User: The surface this nanobody covers lies on a bacterial type II toxin-antitoxin system RelE/ParE family toxin. What does that patch look like?
Target: MVFIESSRFSDRRRRYLDDDAFRSLQNLILMHPEQGRLIRGGRGLRKIRFAPSGRGKSGAFRVIYYLAVGESIIYLLDLYSKSDKDDLTPDEIKALAALIKP
Starting nanobody: EVQLQASGGGLVQAGGSLRLSCAASGSGFRILGMAWYRQSPGKERELVAKSTSLGTYYADSVKGRFTISNDAAKNTVDLQMNSLKPEDTAVYYCNALYASGDDDDPVYSLVWGQGTQVTVSS

Predicted starting complex, target first:
């Protein structure tokens, strides 16, 4: 199983997650890749809330990803804290979905 | 908050056996999976075995010798280690993936237990 990061995800994870927290996120997704909830209108995009160890519940992040089952690839597309925003707009969902499928 | 307690490490001669145990405690959580990792001096921590609702996984280096088992009633996972070799010498760590909060929008976290030393002498 291979992780591929969008530029938006890479920029944000470097700002918000240390190496241990990012490794924990990868392990979380690998243990149950299909556990993220499908986003309405997201064309297969999934969302999951992740709390890094030692940051408490208020430090949870939303992670947007896509599981390419046939290719054994997980695309990490976006990362944001709930304090930054509550949910993605329909336009944001469309933009992220376009990164995976033309 | 979930806490993990690992136990069962020790000194054993090559060919011997040990059983490690990891217990999760706390309230308001659901365990989704538990795993054992190990770290030898000078090496990175590596996955040894994991148990999830999707099944079990073993590293090639321990397949056939180690057996992971869980007890959902006790929120524990054990690692039975047979036919131990000197290269199995390491600090063993358990971790757990758990969910908390509402079923509609749970928060997922990974928690690590304290390490337990396993030493296998020739």
């Amino acid at each position: 199983m291979v992780f591929i990061e969008s530029s938006r995800f890479s920029d944000r994870r470097r700002r918000y997650l240390d190496d241990d927290a990012f490794r924990s996120l990868q392990n979380l997704i690998l243990m149950h890749p299909e556990q993220g909830r499908l986003i309405r209108g997201g064309r297969g995009l999934r969302k999951i809330r992740f709390a890094p160890s030692g940051r408490g519940k208020s430090g949870a992040f939303r992670v947007i990803y896509y599981l390419a089952v046939g290719e054994s690839i997980i695309y990490l597309l976006d990362l944001y804290s709930k304090s930054d925003k509550d949910d993605l707009t329909p336009d944001e969902i469309k933009a992220l979905a376009a990164l995976i499928k033309p | 908050e979930v806490q993990l307690q690992a136990s069962g490490g020790g000194l054993v001669q090559a060919g011997g056996s040990l059983r490690l145990s990891c217990a999760a405690s706390g309230s308001g959580f659901r365990i989704l999976g538990m795993a054992w990792y190990r770290q030898s001096p000078g090496k990175e921590r590596e996955l040894v075995a994991k148990s999830t609702s999707l099944g079990t996984y073993y590293a090639d280096s321990v397949k056939g010798r180690f057996t992971i088992s869980n007890d959902a009633a006790k929120n524990t996972v054990d690692l039975q280690m047979n036919s131990l070799k000197p290269e199995d010498t390491a600090v063993y760590y358990c971790n757990a993936l758990y969910a908390s909060g509402d079923d509609d929008d749970p928060v997922y976290s990974l928690v690590w237990g304290q390490g337990t030393q396993v030493t296998v002498s020739s």

Reply: It spans a helix bearing the target's Ser24, Leu28 and Met31, a loop with His32, Gln35 and Arg37, and a strand from Ile48 to Ala51. The nanobody meets it mostly through CDR3. Numbering is sequential along each chain, without an antibody scheme. All structures and outcomes here are computed, and none has been tested experimentally. Each candidate is compared with the template, the best design so far.

User: What does Leu97 to Met, in the nanobody's CDR3, do?

Reply: It is predicted to boost binding greatly, and becomes the template. Leucine packs against the target's Leu28 and Met31; the longer, flexible methionine also reaches His32 and Gln35. The binder's Ala35 now rests on Met31, and its Lys50 hydrogen-bonds to that residue's backbone, suggesting a snugger fit along the helix.

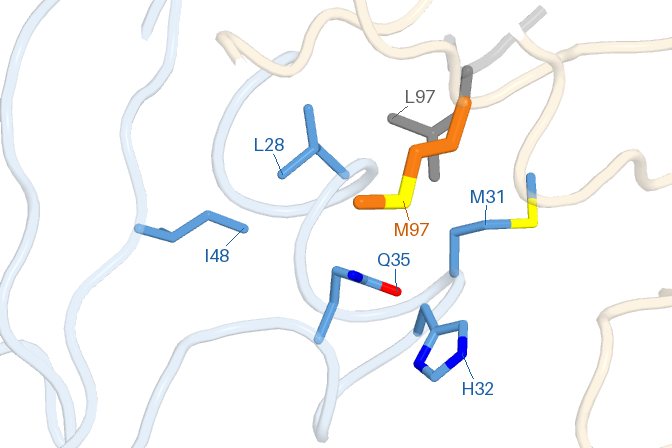
Leu97 to Met beside Leu28, Met31, His32 and Gln35, with the old side chain gray, the new one orange and target residues blue. Here and below, any dashes link polar atoms that lie close in one sampled model; a bond that most other predictions lack is treated as absent in the text.

User: And Gly101 to Asn, also in CDR3?

Reply: That is expected to hurt. Glycine only grazes the target's Lys57, and asparagine finds no steady partner. The binder's Ala35 and Lys50 lose their hold on Met31, perhaps because the loop needs glycine's flexibility.

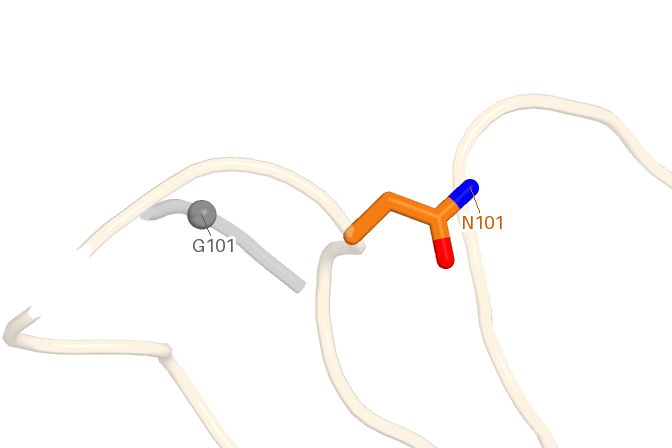
Gly101 to Asn, with the old binder laid onto the new pose and no target residue near enough to draw.

User: What about Met97 to Trp with Pro106 to Asp, both in CDR3?

Reply: The pair is predicted to diminish binding sharply. Tryptophan keeps the target's Leu28 and Met31 but misses His32 and Gln35, and the binder's Lys50 loses its bonds to the Leu30 and Met31 backbone. Position 106 just brushes the target's Arg49 either way. A rigid ring may fit poorly, though losing proline could also matter.

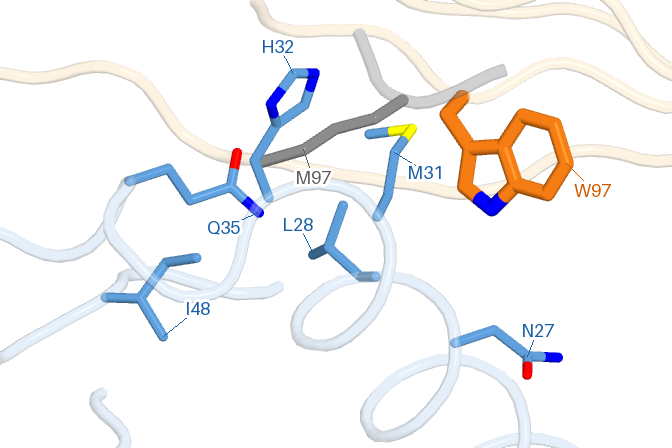
Met97 to Trp among the target's Leu28, Met31, His32 and Gln35.

User: How does Leu110 to Met, further along CDR3, fare?

Reply: It is expected to hurt badly. Leucine lies against the target's Asn27 and Leu28, and methionine adds Ser24. However, the binder's Ala35 and Lys50 lose their contacts at the end of the helix, so leucine's shape probably seats the nanobody better.

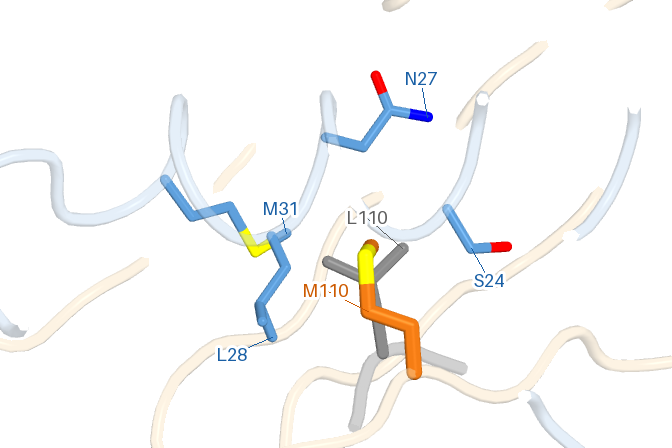
Leu110 to Met near the target's Ser24, Asn27 and Leu28.

User: What happens with Val107 to Thr in CDR3?

Reply: A large drop in binding is predicted. Valine packs on the target's Arg49, Ala51 and Ala60. Threonine loses Ala60, and the binder's Asp105 stops packing on Arg49. The two side chains are similar in size, so the hydroxyl likely suits this nonpolar spot poorly.

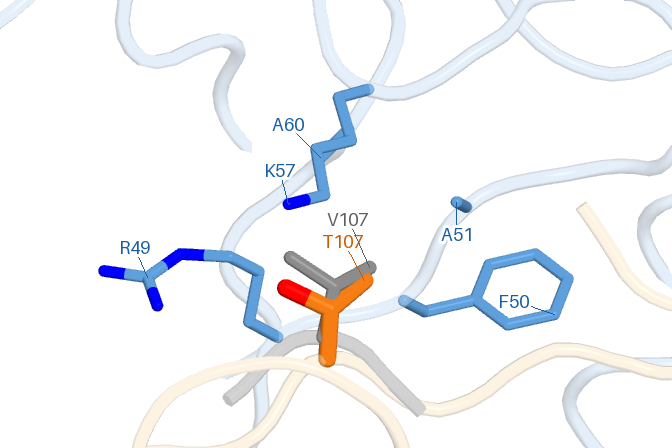
Val107 to Thr beside the target's Arg49, Ala51 and Ala60.

User: And its neighbor, Tyr108 to Asp?

Reply: This is expected to hurt severely. Tyrosine packs on the target's Leu28, Gln35 and Ile48 and hydrogen-bonds to Gln35, while its backbone pairs with those of Arg49 and Ala51. With aspartate, no reliable binding arrangement emerges. A short, charged group presumably cannot fill the ring's place.

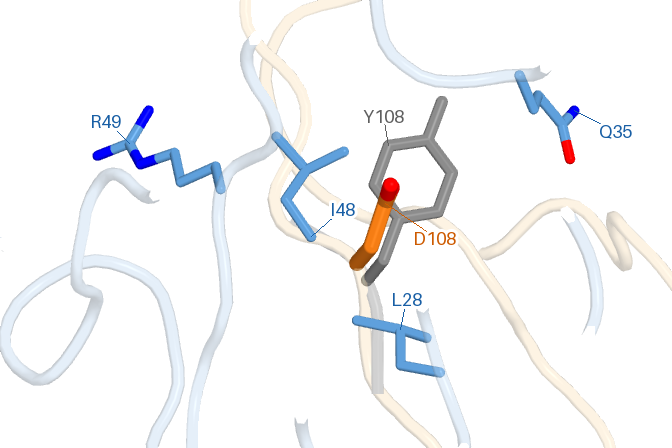
Tyr108 to Asp near the target's Leu28, Gln35, Ile48 and Arg49.

User: Suppose CDR3 takes Ala96 to Lys, Gly101 to Arg and Asp104 to Ser together?

Reply: Binding is predicted to diminish steeply. Lys96 and Arg101 give up faint contacts with the target's Met31 and Lys57, while Ser104 gains a backbone hydrogen bond to Arg37. The binder's Ala35 leaves Met31. Added positive charge may be unwelcome beside this basic surface, but no mutation can be singled out.

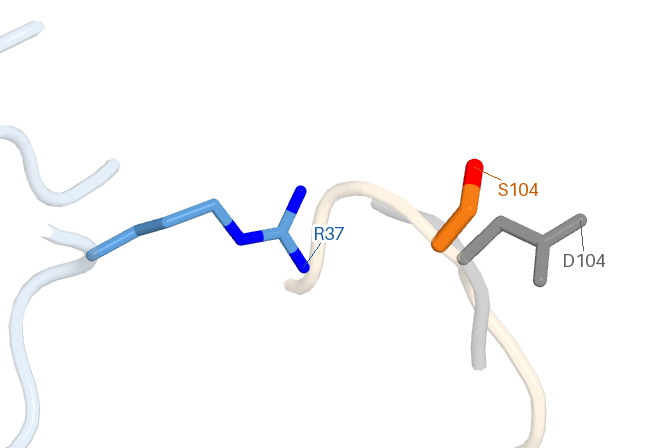
Asp104 to Ser beside the target's Arg37.

User: What of Ala35 to Trp, by CDR1, with Leu54 to Ser in CDR2?

Reply: Together they are expected to hurt considerably. Tryptophan touches the target's His32 as well as Met31, but the binder's Thr52 and Met97 lose Met31, as though crowded out. Serine also abandons leucine's packing on His32, so either change could be responsible.

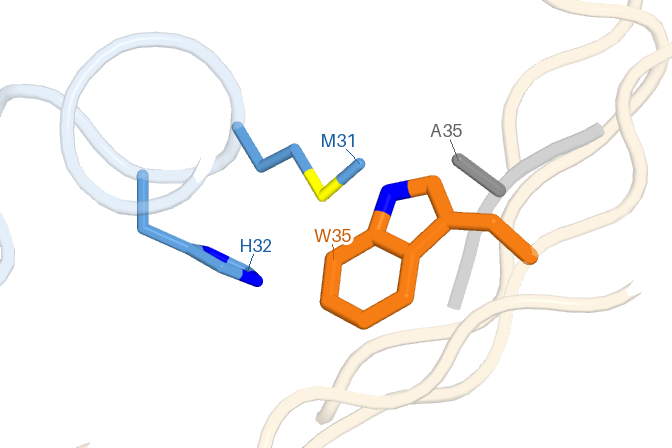
Ala35 to Trp against the target's Met31 and His32.

User: And Ser53 to Glu in CDR2, with Ala96 to Pro and Asp105 to Leu in CDR3?

Reply: These are predicted to diminish binding drastically, leaving no trustworthy model of the complex. In the template, the binder's Ser53 and Ala96 only skim the target, whereas Asp105 forms a salt bridge and a backbone hydrogen bond with the target's Arg49. Leucine cannot pair with that charge, though proline may also distort the base of CDR3.

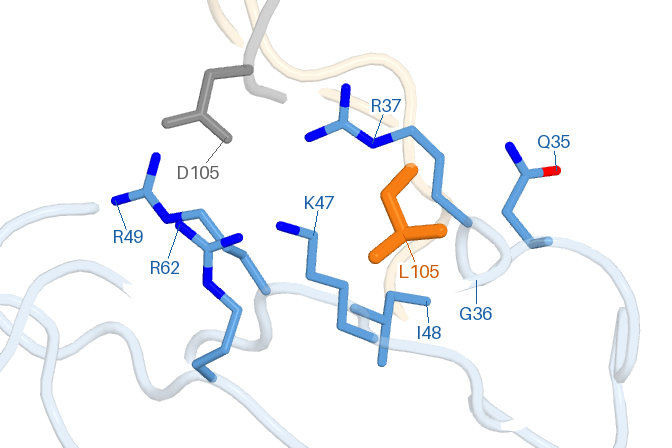
Asp105 to Leu near the target's Arg37, Arg49 and Arg62, with the variant laid onto the earlier pose.

User: How about Leu32 to Tyr and Met34 to Phe in CDR1, plus Ser109 to Asn in CDR3?

Reply: Predicted binding is essentially unchanged, so the template stays. Tyr32 packs on the target's Gln35, which leucine only brushes, and position 34 remains marginal. Asn109 loses serine's hydrogen bond to the target's Ala51 backbone. The gain and loss may cancel.

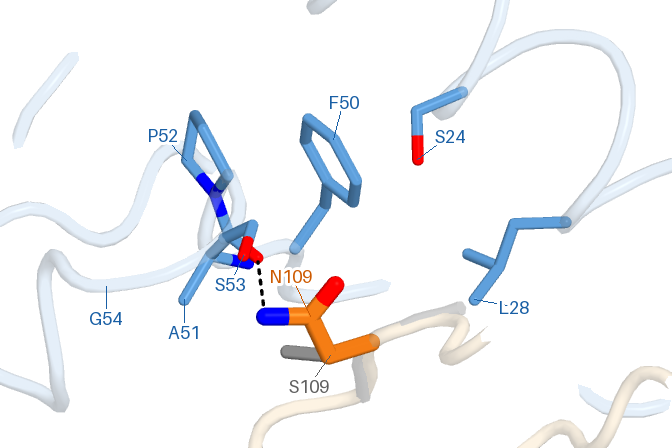
Ser109 to Asn near the target's Leu28 and Ala51.

User: What comes of Leu54 to Glu in CDR2 with Asp102 to Ser in CDR3?

Reply: This candidate is expected to help, and both mutations enter the template. Glutamate keeps leucine's packing on the target's His32 but sits near the like-charged Glu34. Ser102 grazes the target's Lys57, where aspartate has no steady contact. These contacts do not explain the gain.

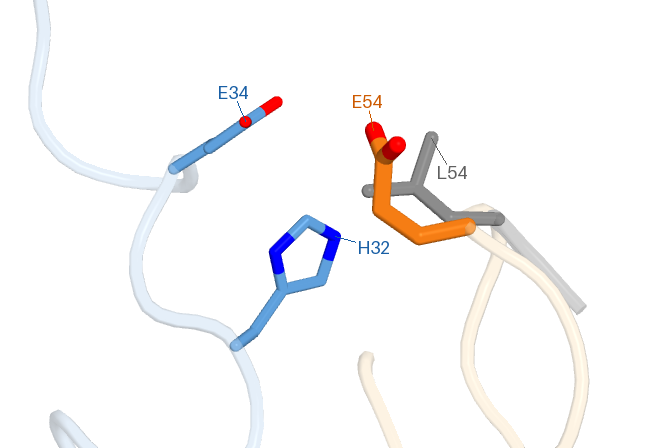
Leu54 to Glu beside the target's His32 and Glu34.

User: Next, Gly33 to Pro in CDR1, Thr52 to Tyr in CDR2 and Ala96 to Ser in CDR3?

Reply: They are predicted to diminish binding heavily. Threonine packs on the target's Met31 and His32, while tyrosine scarcely reaches His32. Pro33 gains contact with that histidine, but the binder's Ser53 loses its hydrogen bond to it. Position 96 stays peripheral. Larger residues here may disrupt a close fit.

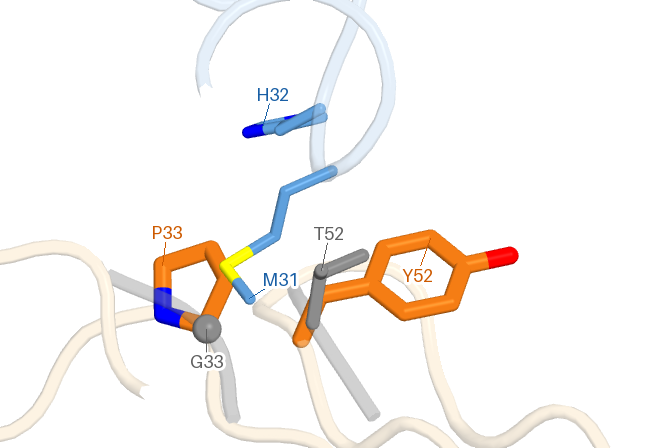
Thr52 to Tyr and Gly33 to Pro around the target's Met31 and His32.

User: And Ser53 to Asp and Glu54 to Arg in CDR2, with Ser100 to Thr in CDR3?

Reply: A boost in binding is predicted, and this becomes the template. Asp53 preserves the hydrogen bond to the target's His32. Arg54 still packs on His32 and replaces the repulsion from the target's Glu34 with a salt bridge. Thr100 drops a faint touch on the target's Lys57. The charge reversal is a plausible cause, though no candidate isolates it.

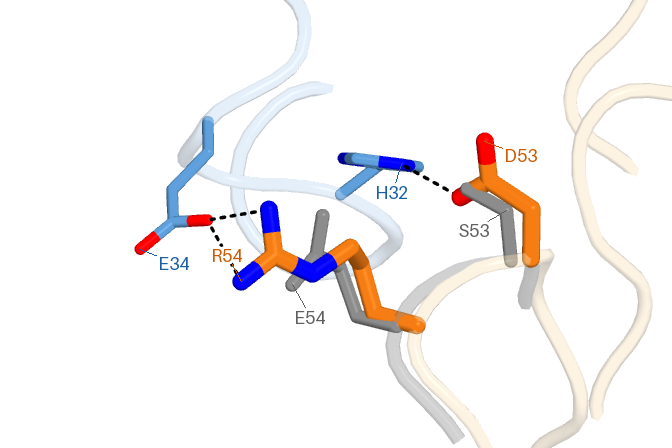
Glu54 to Arg and Ser53 to Asp beside the target's His32 and Glu34.

User: What about Asp53 to Ala in CDR2 with Leu110 to Gln in CDR3?

Reply: Expect this pair to hurt a great deal. Alanine cannot hydrogen-bond to the target's His32, and glutamine trades Asn27 and Leu28 for Ser24. The nanobody shifts, and its Ala35 and Lys50 lose their helix contacts. That echoes Met110, although both mutations may contribute.

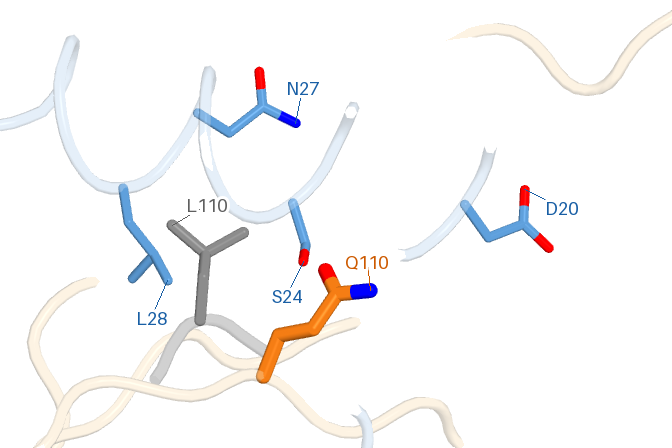
Leu110 to Gln near the target's Ser24, Asn27 and Leu28.

User: How do Lys50 to Phe in CDR2 and Tyr108 to Trp in CDR3 fare?

Reply: They are predicted to diminish binding severely, with no dependable placement on the target. Phenylalanine cannot donate lysine's hydrogen bonds to the target's Leu30 and Met31 backbone. Tryptophan is bulkier than tyrosine and lacks its hydroxyl, so it may fit poorly by the target's Gln35. Their effects cannot be separated.

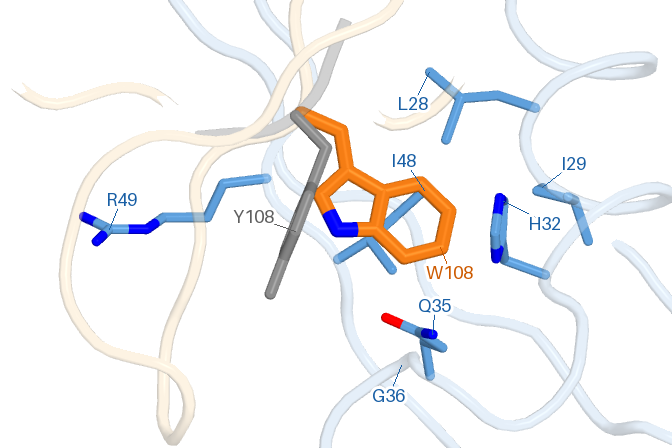
Tyr108 to Trp among the target's Leu28, Gln35 and Ile48.

User: And Ala35 to Arg alone?

Reply: It is expected to hurt substantially. Alanine rests on the target's Met31, whereas arginine only brushes Met31 and Asn27. The binder's Asp105 gains a salt bridge to Arg37, but Lys50 loses its bonds to the helix and Met97 leaves Gln35. As with tryptophan, there seems to be too little room.

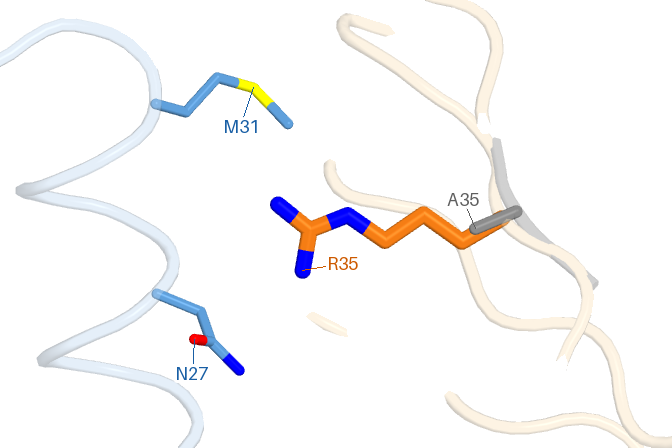
Ala35 to Arg near the target's Asn27 and Met31, with the old binder laid onto the new pose.

User: What does Leu110 to Asp do?

Reply: Binding is predicted to diminish greatly. Aspartate hydrogen-bonds to the target's Ser24 and makes a backbone hydrogen bond with its Ser53, but gives up packing on Asn27 and Leu28. The binder's Ala35 and Lys50 again lose their grip. New polar bonds apparently cannot replace leucine's fit.

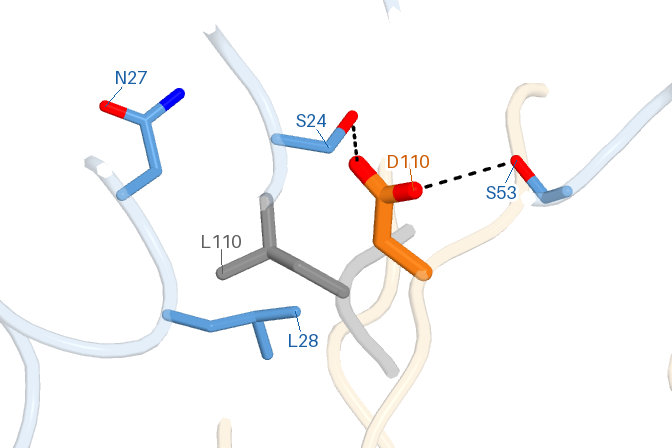
Leu110 to Asp near the target's Ser24, Asn27, Leu28 and Ser53.

User: Which design is best overall?

Reply: The template carrying Ser53 to Asp, Leu54 to Arg, Leu97 to Met, Ser100 to Thr and Asp102 to Ser. It is predicted to bind far better than the start, with a confidently modelled interface.
Final nanobody: EVQLQASGGGLVQAGGSLRLSCAASGSGFRILGMAWYRQSPGKERELVAKSTDRGTYYADSVKGRFTISNDAAKNTVDLQMNSLKPEDTAVYYCNAMYATGSDDDPVYSLVWGQGTQVTVSS

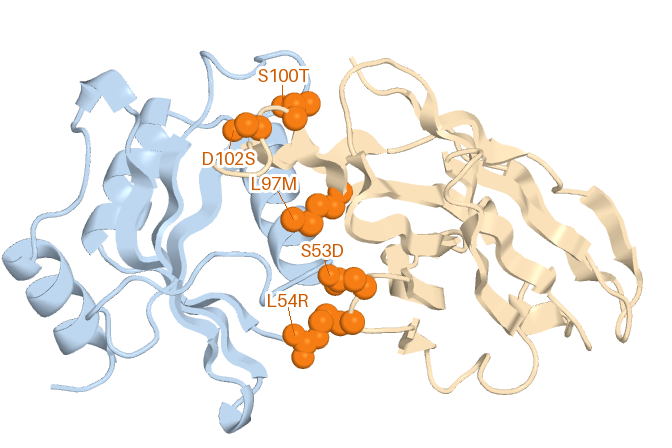
The whole final complex, with the target pale blue, the binder pale orange and side chains that differ from the start as orange spheres.

User: So what does this target want from a binder?

Reply: The predictions favor a CDR3 that runs along the target's strand, with acidic Asp105 facing Arg49, nonpolar Val107 against Ala51 and Ala60, and aromatic Tyr108 among Leu28, Gln35 and Ile48. On the helix, they favor the binder's flexible Met97, branched Leu110 and small Ala35, with Lys50 bonding to the target's backbone. Around the target's His32, they favor compact Thr52, a hydrogen-bonding residue at binder position 53, and Arg54 reaching the target's Glu34, though this evidence comes from combined mutations.

They disfavor bulk at binder position 35, polar replacements at 107 and 110, and giving up Tyr108 or Gly101. Above all, they disfavor gaining a local contact at the cost of the close fit around the target's Met31.